# Tuning a minibinder against Cas6/Csy4

The target is the type I-F CRISPR-associated endoribonuclease Cas6/Csy4 from Deferribacterales, a member of an enzyme family that processes CRISPR RNA. The site spans helices, strands and loops, and is rich in arginine and lysine, with polar and hydrophobic side chains among them.

Target sequence: MTHYIDIKMVPPVEVNVPVVLNKVFSRFHKTLIQEECPELAISFPAEKKQKGSPLGDILRIHGNEKELKFFMKTNWLGGMKDYVKFGMVKSVPSNAEHVVVRRVQVKSSAERIRRRQIKRHGLTEEEAREKIPDSLEKRIKEPYIDVKSGSTGNSFRLFIRQEKVSEPRLGGFNKYGLSKGGTVPFF

The binder is a 69-residue miniprotein with three helices and a short tail.

Starting sequence: NAELLEEILDELFEELREARAEGNDAEAIELMEEITEVIGELEDVDEDLAEQYEDQQDDAEFEFYFLDQ

Backbone model:
């Protein structure tokens, strides 16, 4: 990841930053798949810098210069252009830190998994508990993107964690641009 | 117990394909929620295997939540 571009959320007064970020993220994801640009990744350099915007007001897109310029020419922002500002593709500074930006899965209920095993495979409650012990349930405290289907109104939360690491890691990124082990520069 | 969680995930994804083919959106949503939870449990036991199922999860989420935006 040698280059980046920042997409800054600049909503009108009646719309808050997370609402714009959710829509920008959804358009990024859709375009990333449609244009088959698997070498792009994302980060949130303004995470926790303002109240009410847990991921902050900047979506940073990482990649090489060629892929970033190609992606920006796809007009992926569409009508969201009125709610964002962005500049040119820039080189990553030489002293950047390294972060893993990944999805966090919900770990809410071993009980739900056990009920499935009882129902489908005829286990006793005792047998199911032996096979699927209680998990350490954690309230998910990470910030999230709220993904909402335009046609059905159904939604889910995509939880994101950004973790500093001491050394860069060569790894892939998923179709959201989130880490499957790889790092991005953080500055 | 990674083998059990893997078997559960294979069943859930098969049921999800069936629910989507039948147009049963309510069941598809419930199955996707179950998939998230089982992947979360598998992550603690076998992170590399969980990642493989995350790829299938990502595809299903794209088809269900993003294609009509």
């Amino acid at each position: 990841m040698t280059h980046y571009i920042d997409i800054k959320m600049v909503p009108p007064v009646e719309v808050n930053v997370p609402v714009v970020l959710n829509k920008v993220f959804s358009r990024f994801h859709k375009t990333l798949i449609q244009e088959e640009c698997p070498e792009l990744a994302i980060s949130f350099p303004a995470e926790k810098k303002q109240k009410g915007s847990p991921l902050g007001d900047i979506l940073r897109i990482h990649g090489n210069e060629k892929e970033l310029k190609f992606f920006m020419k796809t007009n992926w922002l569409g009508g969201m252009k009125d709610y964002v500002k962005f500049g040119m593709v820039k080189s990553v500074p030489s002293n950047a830190e390294h972060v893993v930006v990944r999805r966090v899965q919900v770990k809410s209920s071993a009980e739900r998994i056990r009920r499935r095993q009882i129902k489908r495979h005829g286990l006793t409650e005792e047998e199911a508990r032996e096979k699927i012990p209680d998990s350490l349930e954690k309230r998910i405290k990470e910030p999230y993107i709220d993904v909402k289907s335009g046609s059905t109104g159904n939604s889910f939360r995509l939880f994101i964690r950004q973790e500093k690491v001491s050394e860069p890691r060569l790894g892939g990124f998923n179709k959201y641009g989130l880490s499957k082990g790889g790092t991005v520069p953080f500055f | 117990n990674a083998e059990l969680l893997e078997e559960i995930l294979d069943e859930l994804f098969e049921e999800l394909r069936e629910a989507r083919a039948e147009g049963n959106d309510a069941e598809a949503i419930e199955l996707m929620e179950e998939i998230t939870e089982v992947i979360g449990e598998l992550e603690d036991v076998d992170e590399d295997l969980a990642e493989q199922y995350e790829d299938q999860q990502d595809d299903a989420e794209f088809e269900f939540y993003f294609l009509d935006q």

Every structure and every change in binding described here is a computed prediction, with nothing measured. Each step applies its swaps to the best design so far, and swaps always refer to binder residues.

## Step 1: I29P, Q57M and F62P

Would these swaps loosen the binder's predicted grip?

Result: Yes, greatly, and they are dropped. Binder Ile29 originally rests against target Asn154, Gln57 against target Arg103 and Gln105, and Phe62 against target His29, Lys30 and Ile33. The variant cannot be placed reliably. Prolines probably disrupt the second and third helices, though no swap is tested alone.

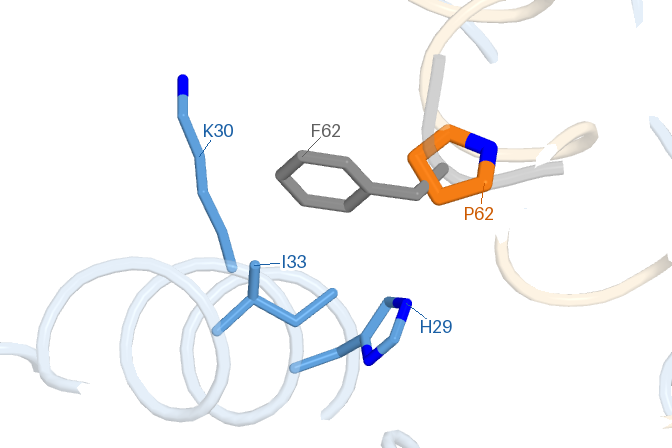
F62P overlaid on the earlier pose beside target His29, Lys30 and Ile33, with the old side chain gray, the new one orange and target residues blue. Here and below, any dashes link polar atoms that lie close in one sampled model; a bond that most other predictions lack is treated as absent in the text.

## Step 2: E54L and Q57I

Does this pair improve predicted affinity?

Result: No, predicted affinity is far poorer, and the starting design stays. Binder Glu54 only grazes target Gln105, but Gln57 hydrogen-bonds to it and leans on target Arg103. Neither replacement side chain can hydrogen-bond, which may explain why no dependable pose emerges.

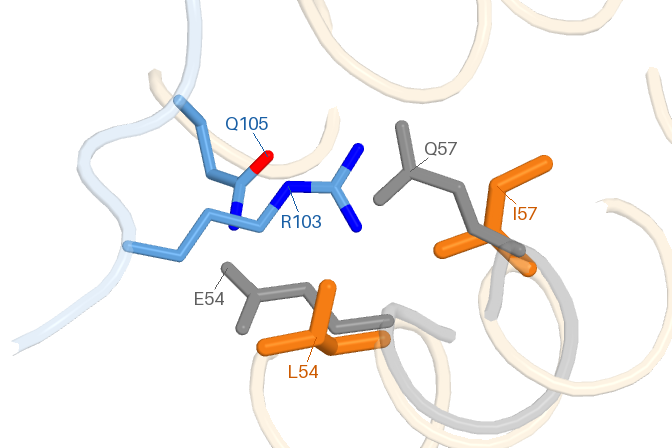
Q57I and E54L beside target Arg103 and Gln105.

## Step 3: I39Q, F62L and F66W

True or false: these swaps change predicted binding very little?

Result: False; modelled binding deteriorates sharply, so they are discarded. Binder Ile39 touches target Gln105, Phe62 lies along a target helix, and Phe66 nestles among target Ser26, His29, Val147, Phe156 and Tyr176. Reshaping these nonpolar residues together may spoil the fit, but the variant's placement is too uncertain to show how.

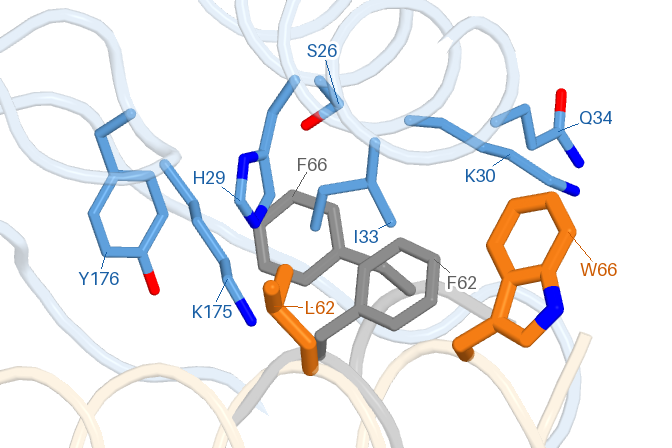
F66W and F62L overlaid on the earlier pose, near target Ser26, His29, Lys30, Ile33 and Tyr176.

## Step 4: L4Y, E34N and F62Y

Would this variant be expected to lose its hold?

Result: Yes, its predicted hold weakens severely, and it is set aside. The swaps alter binder Leu4, which touches target Lys131 and Ile132, remove the charge that pairs Glu34 with target Arg116, and add a hydroxyl to Phe62. Without a trustworthy new pose, the cause stays open.

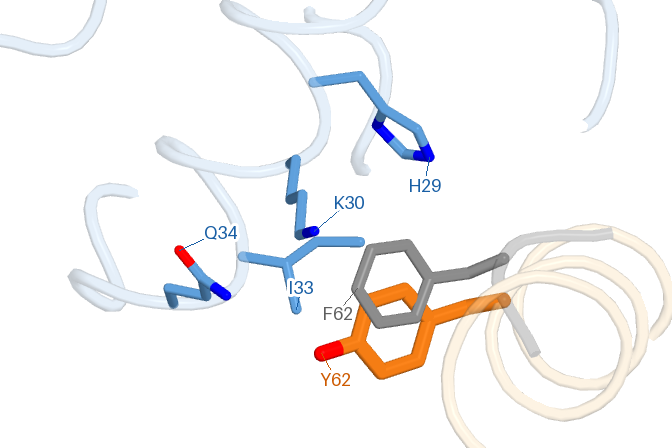
F62Y overlaid on the earlier pose beside target His29, Lys30, Ile33 and Gln34.

## Step 5: E41D, F62Y and D68G

Do these swaps give better computed affinity than the best design so far?

Result: No, computed affinity is about equal, and the starting design stays. Binder position 41 trades a hydrogen bond to target Ser135 for bonds to Ser108, while Gly68 gives up the tail's bonds to target Ser149 and Ser151. Gains and losses may cancel. Binder Tyr62 still meets target Lys30 and Ile33, suggesting that F62Y alone does not explain step 4.

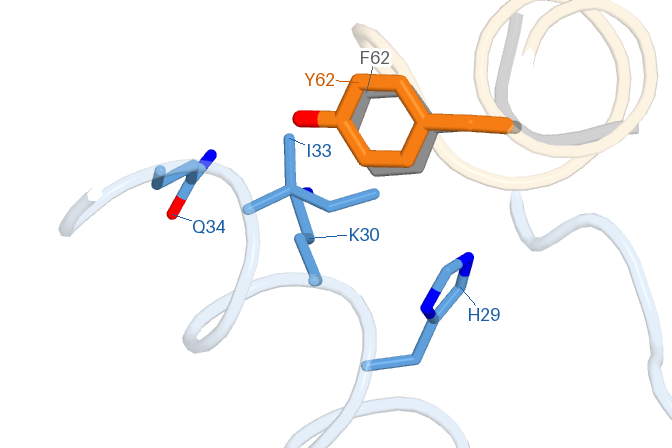
F62Y beside target His29, Lys30, Ile33 and Gln34.

## Step 6: E37Q and E54Q

True or false: turning these acids into amides leaves predicted binding much the same?

Result: False; predicted binding improves, and both swaps are kept. In the second helix, binder Glu37 hydrogen-bonds to target Ser108 and forms a salt bridge with Arg112. Gln37 loses that bridge but settles against target Lys107, Ser108, Ser109 and Ile113, bonding to the serines' backbone. An amide both donates and accepts hydrogen bonds, which may suit this loop. Binder Gln54 still only brushes target Gln105, though its contribution cannot be excluded.

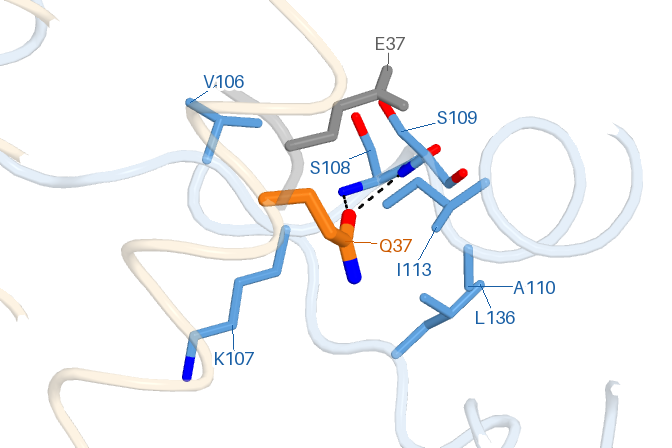
E37Q beside target Lys107, Ser108, Ser109 and Ile113.

## Step 7: L5Y, Q56M and Q69D

Would these changes weaken the modelled grip?

Result: No, the modelled grip tightens, and all three are carried forward. Binder Gln69 has no lasting contact in the step 6 design. Asp69 touches target Ser149, hydrogen-bonds to the backbone of Gly150 and Ser151, and reaches target Lys30 through its own backbone. Aspartate often suits a loop's backbone NH groups, making this a plausible explanation. Binder positions 5 and 56 make no steady contact before or after, but could act indirectly.

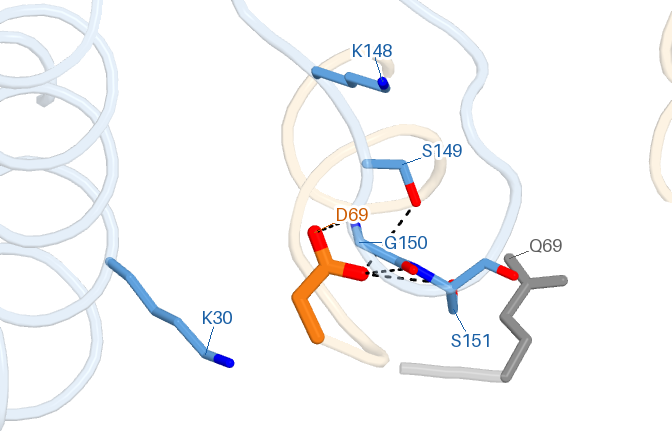
Q69D, with the old binder overlaid on the new pose, near target Lys30, Ser149, Gly150 and Ser151.

## Step 8: E30R and F62R

Do these arginines raise predicted affinity?

Result: No, predicted affinity falls steeply, and neither is kept. Binder Glu30 forms a salt bridge with target Arg116, whereas Arg30 finds no partner. Binder Arg62 retains Phe62's contact with target Ile33 but loses Lys30. Both swaps put positive charge near positive target residues, so repulsion is a likely cause.

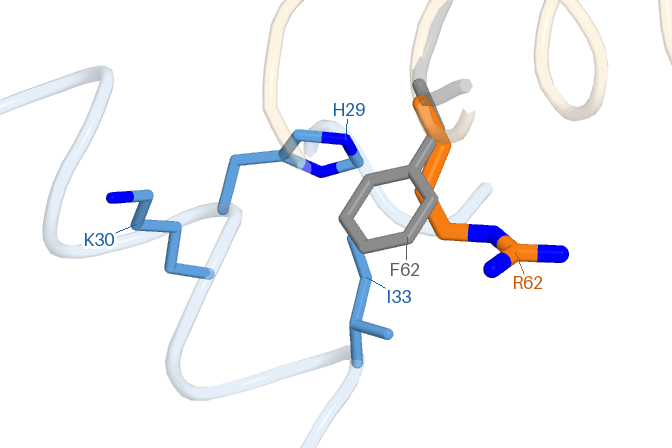
F62R beside target His29, Lys30 and Ile33.

## Step 9: E61Q and Y65W

True or false: this pair has little effect on computed binding?

Result: False; computed binding is much worse, and the pair is rejected. In the third helix, binder Glu61 pairs with target Arg103, hydrogen-bonds to Tyr176 and touches Phe156. Binder Tyr65 lies along target Asn154, Ser155 and Phe156. The variant has no reliable pose; the lost charge, the larger ring or both could be responsible.

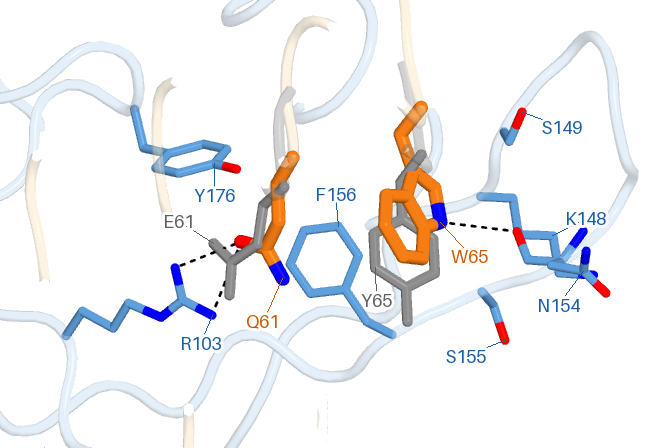
Y65W and E61Q near target Arg103, Asn154, Ser155, Phe156 and Tyr176.

## Step 10: E34S and F66L

Would these smaller side chains loosen the predicted grip?

Result: No, the predicted grip stays about the same, and the step 7 design remains. Binder Ser34 loses Glu34's salt bridge to target Arg116 and hardly reaches that helix. Leu66 keeps target Val147 but loses Ser26, His29 and Tyr176. New salt bridges, from binder Glu30 to target Arg115 and binder Glu43 to target Arg102, may compensate.

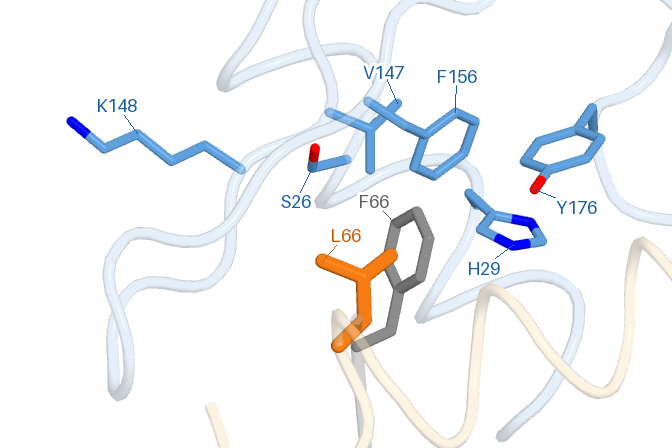
F66L among target Ser26, His29, Val147, Phe156 and Tyr176.

## Step 11: D25T, Y53F and D68N

Is better affinity predicted for this combination?

Result: No, predicted affinity is roughly equal, and the swaps are not adopted. Before and after, binder position 25 skims target Asn154, position 68 skims target Ser151, and position 53 has no steady partner. These residues seem to have little to lose here.

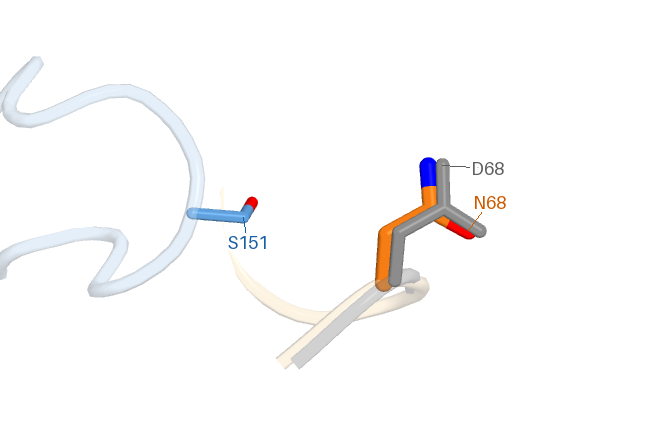
D68N beside target Ser151.

## Step 12: L31F, I39Y and D68Y

True or false: adding these rings hardly alters modelled binding?

Result: False; modelled binding deteriorates greatly, and they are dropped. Binder Phe31 loses Leu31's contact with target Arg116. Tyr39 meets target Gln105 as Ile39 does, and Tyr68 stays at the fringe. Elsewhere, binder Glu14 loses its salt bridge to target Arg120 while Glu11 gains one to target Arg116. These mixed changes do not explain so large a decline.

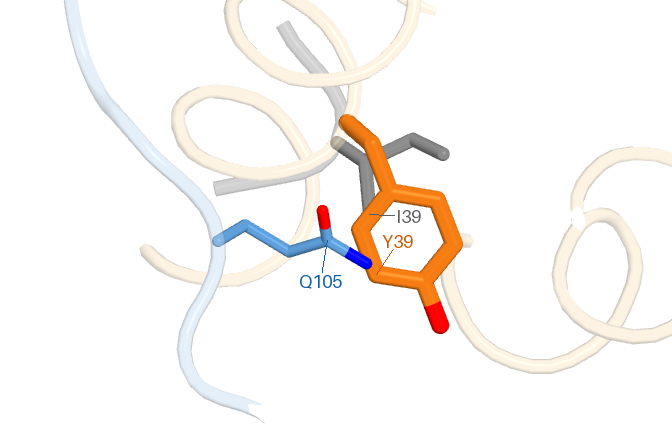
I39Y beside target Gln105.

## Step 13: I29Q, E34Y and Y65L

Would this variant be expected to lose grip?

Result: Yes, its expected grip loosens a great deal, so it is discarded. Binder position 29 exchanges contact with target Asn154 for a bond to the backbone of Ser155. Tyr34 still touches target Arg112 and Arg116 but cannot form a salt bridge. Leu65 keeps target Phe156 while shifting from Asn154 and Ser155 toward Val147, Lys148 and Ser149. Since step 10 tolerates losing Glu34's charge, added bulk there or the other swaps seem likelier causes.

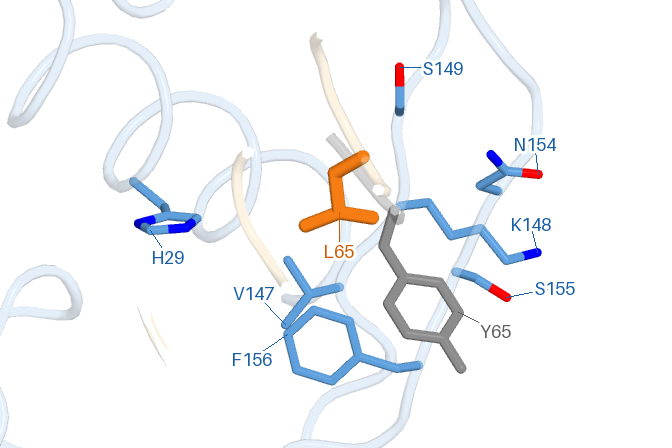
Y65L near target Val147, Lys148, Ser149, Asn154, Ser155 and Phe156.

## Step 14: T36N, E41N and D59E

Do these swaps improve on the predicted affinity of the best design so far?

Result: Yes, predicted affinity is better, and all three are kept. Binder Thr36 rests against target Gln105 and Val106, whereas Asn36 hydrogen-bonds to target Arg103 and Gln105. Asn41 stays against target Lys107 and replaces Glu41's bond to target Ser135 with one to the backbone of Ser108. Position 59 has no steady contact either way. Amides again appear to suit this stretch, though no swap is isolated.

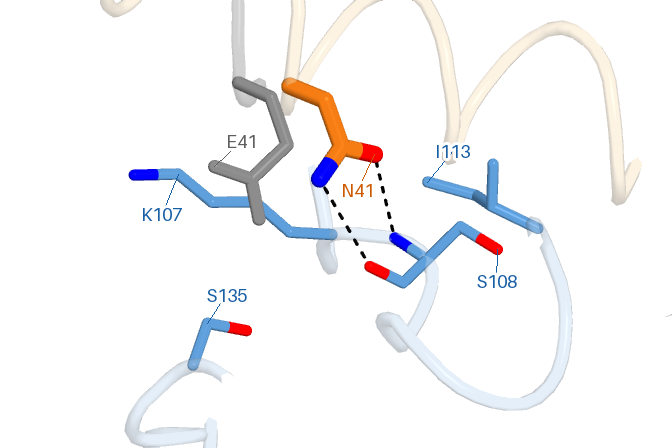
E41N near target Lys107, Ser108, Ile113 and Ser135.

## Step 15: Q54E and D68G

True or false: these swaps make little difference to predicted binding?

Result: False; predicted binding worsens, and neither is kept. By now, binder Gln54 hydrogen-bonds to target Gln105, and Asp68 bonds to the backbone of target Gly150 while touching Ser151. Their replacements make only glancing contact. D68G also appears in the neutral step 5, so any cost it carries probably depends on the surrounding design.

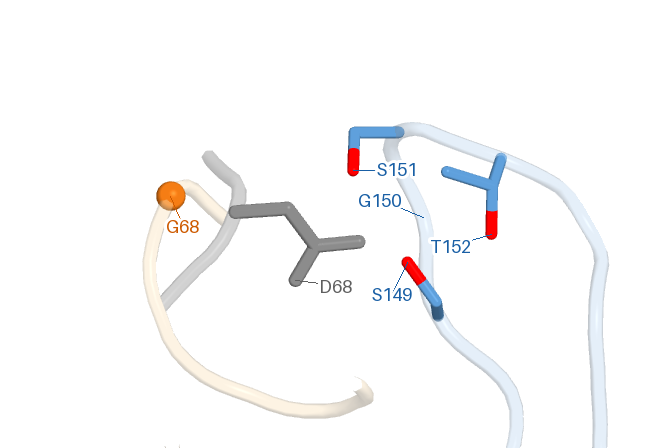
D68G beside target Ser149, Gly150, Ser151 and Thr152.

## The final design

The best design overall comes from step 14 and is predicted to bind far better than the start, with a confidently modelled interface. It carries L5Y, T36N, E37Q, E41N, E54Q, Q56M, D59E and Q69D.

Final sequence: NAELYEEILDELFEELREARAEGNDAEAIELMEEINQVIGNLEDVDEDLAEQYQDMQDEAEFEFYFLDD

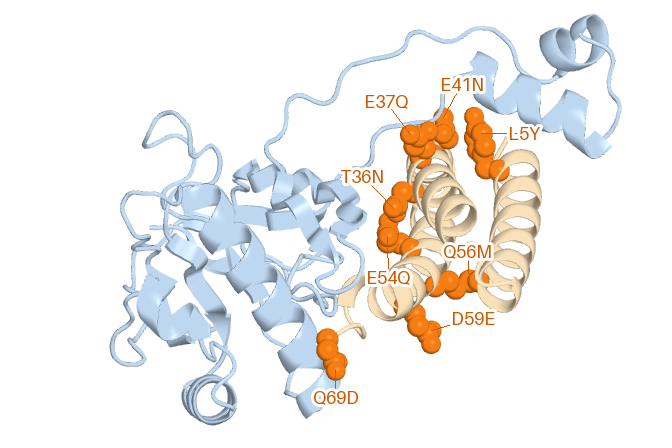
The whole final complex, with the target pale blue, the binder pale orange and side chains that differ from the start as orange spheres.

## What this target wants from a binder

The predictions favor acids facing the target's positive charges: binder Glu11 and Glu15 opposite target Arg116 and Arg120, Asp44 opposite Lys107, Glu51 and Asp55 opposite Lys180, and Asp58 and Glu61 opposite Arg103. Along target Gln105 to Ser108, however, they favor neutral amides at binder positions 36, 37, 41 and 54.

Binder Phe62, Tyr65 and Phe66 cover the patch around target Ile33, Val147, Phe156 and Tyr176, with tyrosine at 62 and leucine at 66 tolerated in the combinations tried. Tail aspartates appear to suit the loop at target Gly150, although only binder Asp68 holds it steadily in the final model.

The predictions argue against prolines in the helices, arginines facing basic residues, nonpolar replacements for binder Gln57, and larger rings at 65 or 66. Each warning comes from swaps made in groups, so each remains an inference.